Student: What surface does this nanobody cover on its target, the AMP-binding enzyme C-terminal domain-containing protein from Paenibacillaceae?

Target: MMVIDSAVIGLSLPCEGERLVACVVLRDGGSLDLAQLQAFCEPSLARYKWPTQLFILDSLPRTVVDKVDKKQLRKQLFNLIPKS

Starting nanobody: QVQLVESGGGLVQAGGSLRLSCAVSGRTSGVSIYGWFRQAPGKEREFVAGIRVSSGKTYVADSAKGRFTISRDNAKNSVYLQMDSLKPEDTALYYCAAASRLVRYGGRPTLLVDYWGQGTQVTVSS

Tutor: It covers a strand from Gln53 to Leu57, the following loop through Pro61, and a helix bearing Gln76, Leu77 and Leu80, mostly using CDR3. Numbering is sequential along each chain, not an antibody scheme. Every structure and binding outcome here is computed, not measured.

Student: The starting nanobody is our working design. After p.Leu102Ile + p.Tyr105Ala, does predicted binding go down?

Tutor: Yes, sharply, and no reliable pose remains. In CDR3, Leu102's backbone hydrogen-bonds to target Asp58, while Tyr105 hydrogen-bonds to target Gln53 and lies against Phe55 and Pro82. Alanine removes that ring and isoleucine branches beside the backbone, so either could be responsible.

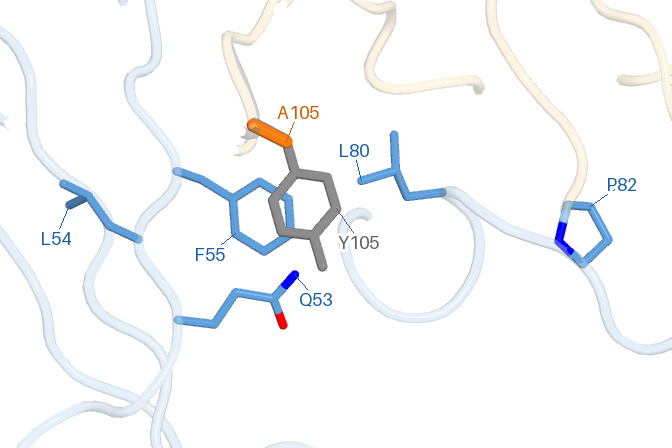
Binder p.Tyr105Ala near target Gln53, Phe55 and Pro82, with the old side chain gray, the new orange and the target's residues blue. Dashes in these pictures mark polar contacts in a single prediction; a bond that most other predictions lack is treated as absent in the text.

Student: Does p.Arg52Gly + p.Leu102Ile make a better binder?

Tutor: No, a far worse one is predicted, with no dependable placement. Glycine removes the salt bridge from CDR2's Arg52 to target Asp58. Isoleucine again has a partner mutation, so its own effect stays unknown.

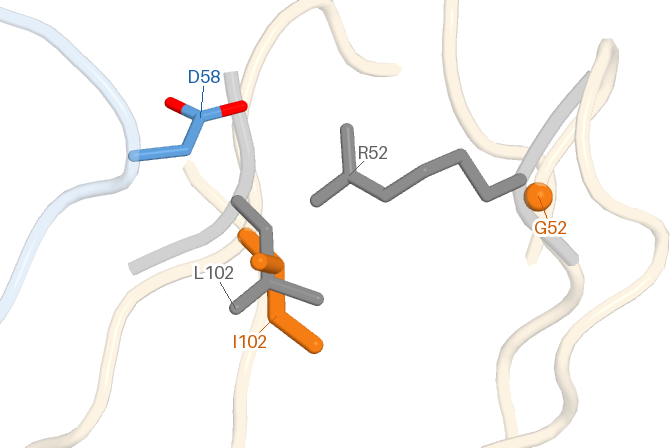
Binder p.Arg52Gly and p.Leu102Ile beside target Asp58.

Student: Should I expect p.Arg101Ala + p.Tyr105Phe to boost binding?

Tutor: No, expect a steep decline and an uncertain pose. CDR3's Arg101 hydrogen-bonds to target Ser59 and rests against Pro61, beyond alanine's likely reach. Phenylalanine keeps the binder's ring but lacks its hydroxyl. The two losses cannot be separated.

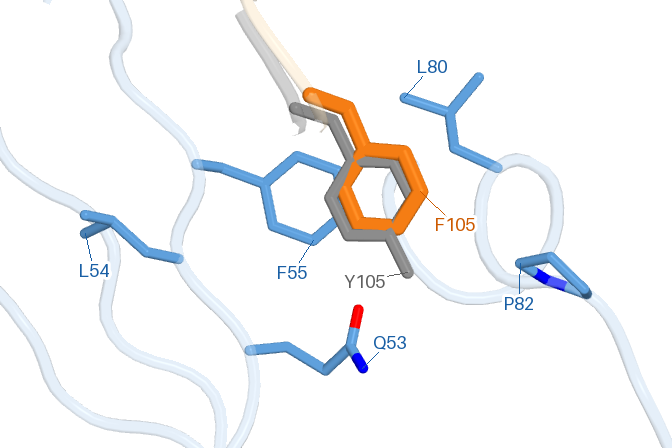
Binder p.Tyr105Phe near target Gln53, Phe55 and Pro82.

Student: Should p.Arg52Tyr + p.Tyr105Ile leave binding intact, or change it?

Tutor: Change it, much for the worse, in the prediction. Tyrosine offers target Asp58 no positive charge, and isoleucine offers Phe55 no flat ring. Without a trustworthy pose, both explanations are inferences.

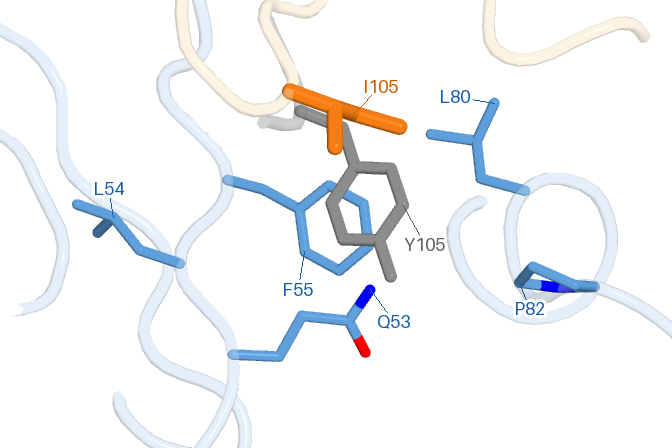
Binder p.Tyr105Ile near target Gln53, Phe55 and Pro82.

Student: After p.Arg101Val + p.Arg104Tyr, does binding drop?

Tutor: Yes, it is predicted to drop, and the placement becomes unclear. Valine's side chain cannot hydrogen-bond to target Ser59. CDR3's Arg104 pairs with target Ile56 backbone to backbone, which tyrosine could in principle preserve.

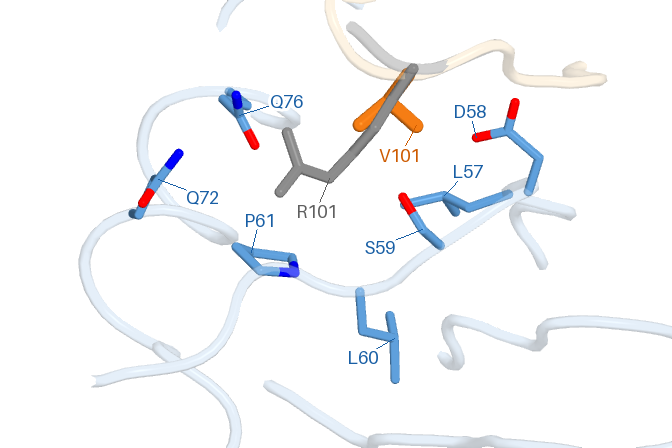
Binder p.Arg101Val near target Asp58, Ser59 and Pro61.

Student: Does p.Leu112Asp improve the binder?

Tutor: No, it is predicted to be far worse, with no settled pose. CDR3's Leu112 nestles against Gln76, Leu77 and Leu80 on the target helix. Burying a charge in that largely greasy patch is probably costly.

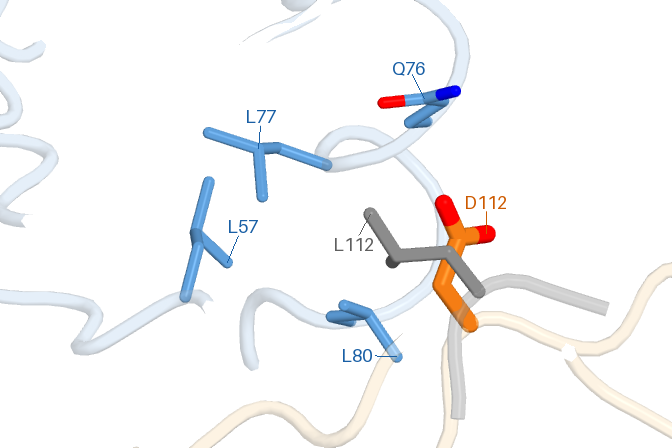
Binder p.Leu112Asp near target Leu57, Gln76, Leu77 and Leu80.

Student: Should I expect a boost from p.Val103Ile + p.Gly106Ser?

Tutor: No, expect a large decline, without a credible pose. CDR3's Val103 fits against target Phe55 and Leu57, where isoleucine might be crowded. Binder Gly106 has no lasting contact, though replacing it could alter the loop.

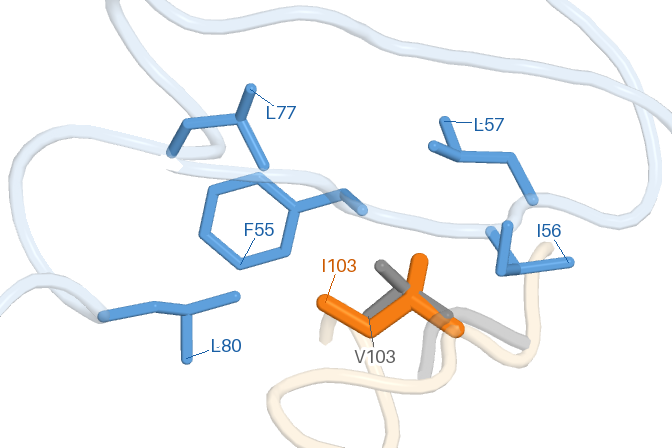
Binder p.Val103Ile near target Phe55, Leu57 and Leu80.

Student: Does p.Ile33His + p.Ser100Ala leave binding intact, or change it?

Tutor: Change it, for the better, by prediction, so both mutations enter the working design. Position 33 in CDR1 and position 100 in CDR3 only graze target Asp58 before and after, with alanine also brushing Ser59. Such light contacts don't explain the gain.

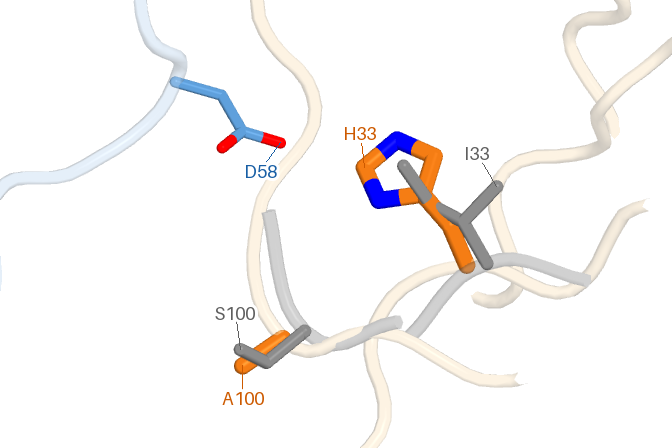
Binder p.Ile33His and p.Ser100Ala beside target Asp58.

Student: After p.Arg101Gly, does binding go down?

Tutor: Yes, the computed binding falls. Glycine gives up the hydrogen bonds to target Ser59 and the contact with Pro61, merely skimming Asp58. Binder Leu112 also loses target Leu77. This lone mutation suggests that arginine's long, polar side chain helps hold the target loop.

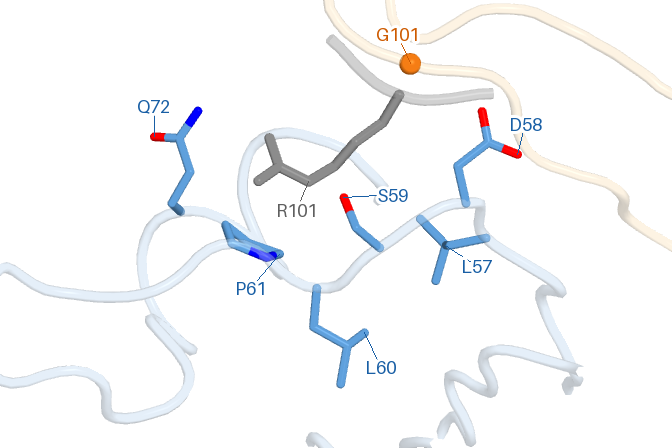
Binder p.Arg101Gly near target Asp58, Ser59 and Pro61.

Student: Does p.Arg104Phe make a better binder?

Tutor: No, it is predicted to be about the same, so arginine stays. Phenylalanine keeps the backbone pairing with target Ile56 and also leans against that residue. The positive charge seems dispensable here.

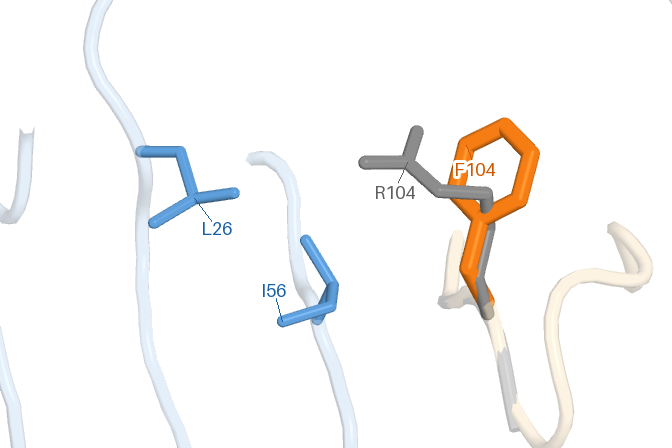
Binder p.Arg104Phe near target Leu26 and Ile56.

Student: Should I expect p.Ala100Ser + p.Thr110Asp to boost binding?

Tutor: No, expect a decline. CDR3's Thr110 sits against target Leu80, which aspartate hardly reaches, and a charge suits leucine poorly. The restored serine grazes target Gln76 instead of Asp58 and Ser59. Binder Arg101 gains a hydrogen bond to target Gln76 and Leu112 meets Leu80, but Tyr105 stops resting against Gln53. Neither mutation can be singled out.

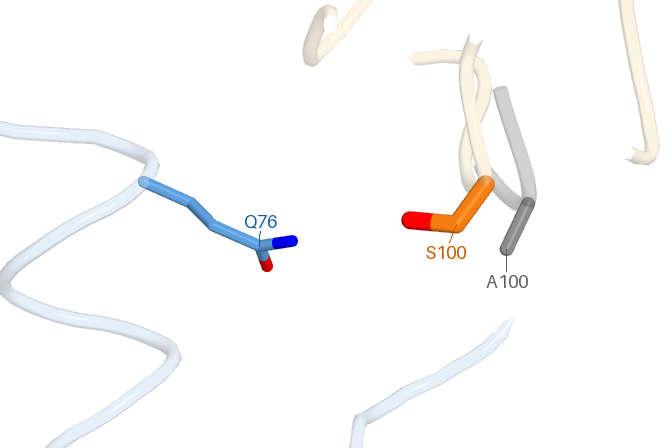
Binder p.Ala100Ser near target Gln76.

Student: Should p.Arg104Gly + p.Leu112Ile leave binding intact, or change it?

Tutor: Change it, with a severe predicted loss and no convincing pose. Glycine may loosen the backbone that pairs with target Ile56. Isoleucine stays hydrophobic, but its different branching may fit poorly against target Gln76 and Leu77.

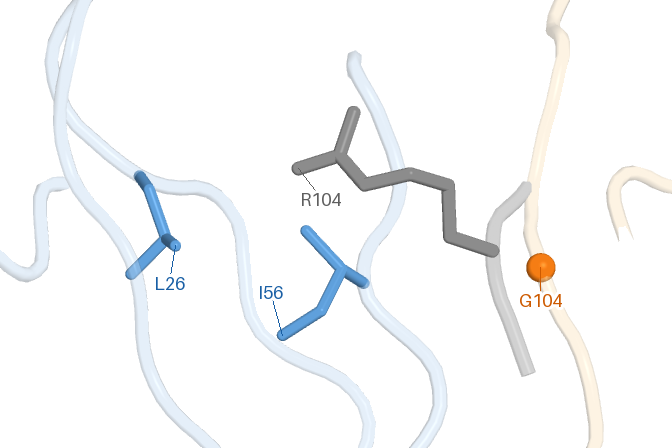
Binder p.Arg104Gly near target Leu26 and Ile56, with the variant laid onto the earlier design's pose.

Student: After p.Gly106Asp + p.Thr110Ser, does binding go down?

Tutor: No, it is predicted to rise, and both join the working design. Their own contacts are faint: position 106 shifts from target Leu54 to Gln53, and serine eases away from Leu80. Binder Tyr105, however, trades target Gln53 and Pro82 for Leu80, lying against it and hydrogen-bonding to its backbone. Binder Leu112 gains target Leu57. This rearrangement may explain the improvement.

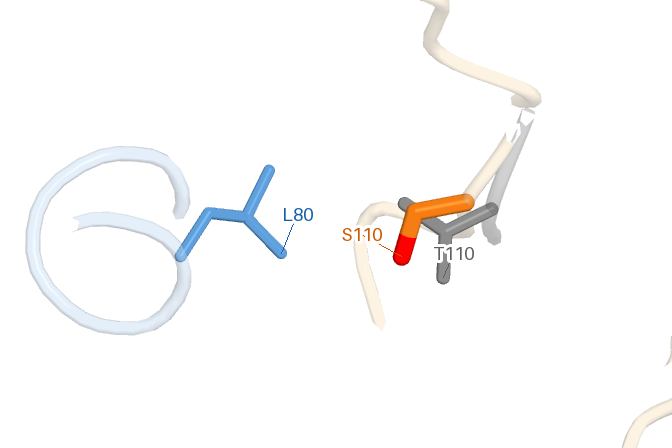
Binder p.Thr110Ser beside target Leu80.

Student: Does p.Pro109Val make a better binder?

Tutor: Yes, it is predicted to, and the working design takes it. Neither residue at this CDR3 position keeps contact with the target, but binder Asp106 now hydrogen-bonds to target Gln53. Removing proline's backbone constraint may let the loop settle differently.

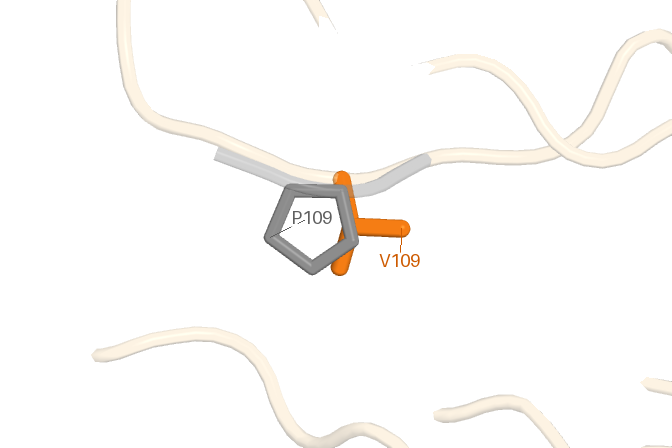
Binder p.Pro109Val, with no target residue close enough to draw.

Student: Should I expect p.Ser29Asp + p.Lys57Arg to boost binding?

Tutor: No, expect essentially no change, so neither is kept. These CDR1 and CDR2 positions have no persistent target contact before or after.

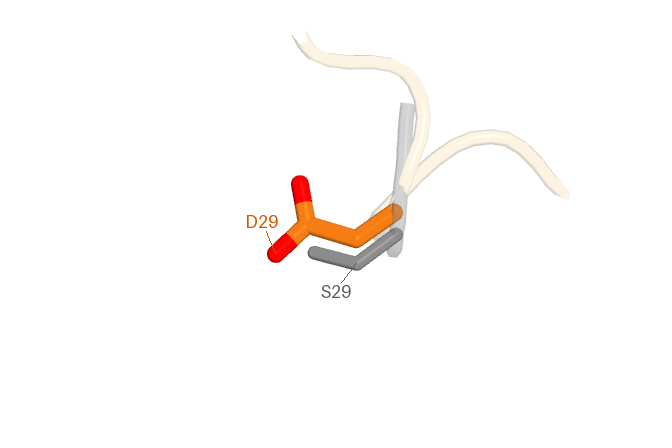
Binder p.Ser29Asp, with no target residue close enough to draw.

Student: Does p.Asp106Asn + p.Leu111Val leave binding intact, or change it?

Tutor: Change it, for the worse, in the prediction. Asparagine loses the hydrogen bond to target Gln53, perhaps because it is a weaker acceptor. CDR3 position 111 only brushes target Leu80 either way, but neighboring Leu112 loses its hold there. A new salt bridge from binder Glu44 to target Lys83 and a hydrogen bond from binder Asp114 to target Gln72 apparently don't compensate.

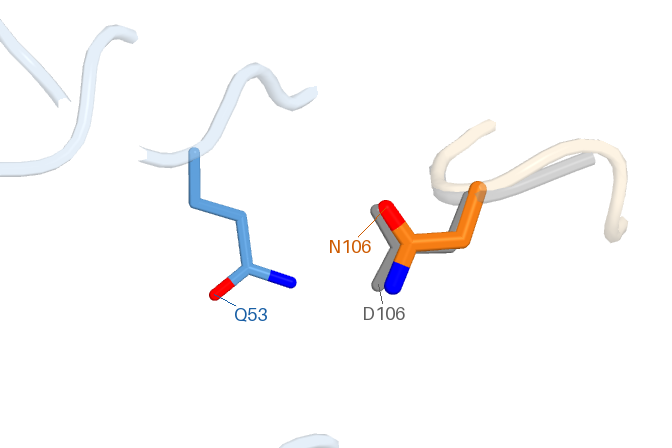
Binder p.Asp106Asn beside target Gln53.

Student: Which design comes out best overall?

Tutor: The one carrying p.Ile33His + p.Ser100Ala + p.Gly106Asp + p.Pro109Val + p.Thr110Ser. It is predicted to bind far better than the start, with a confidently modeled interface.

Final nanobody: QVQLVESGGGLVQAGGSLRLSCAVSGRTSGVSHYGWFRQAPGKEREFVAGIRVSSGKTYVADSAKGRFTISRDNAKNSVYLQMDSLKPEDTALYYCAAAARLVRYDGRVSLLVDYWGQGTQVTVSS

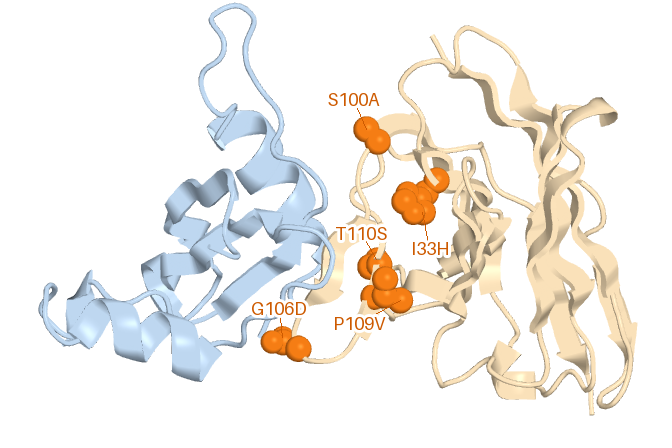
The whole final complex, with the target pale blue, the binder pale orange and side chains that differ from the start as orange spheres.

Student: So what does this target want from a binder?

Tutor: The predictions favor a CDR3 that follows the target strand, with the backbones of Leu102 and Arg104 bonding to Asp58 and Ile56. Position 104 tolerates phenylalanine too. The target's hydrophobic patch of Phe55, Leu57 and Leu80 is covered by the binder's compact Val103, aromatic Tyr105 and nonpolar Leu112.

Around that core, they favor polar partners: binder Arg52 for target Asp58, Arg101 for Ser59, and Asp106 for Gln53, with binder residues 112 to 114 hydrogen-bonding to Gln76. The gains come from peripheral positions, including valine in place of proline at 109.

The clearest things to avoid are aspartate at binder position 112 and glycine at 101. Every step altering binder 52, 102, 103 or 105 also fares badly, though always with paired mutations, so the predictions favor leaving those positions alone without showing that each is essential.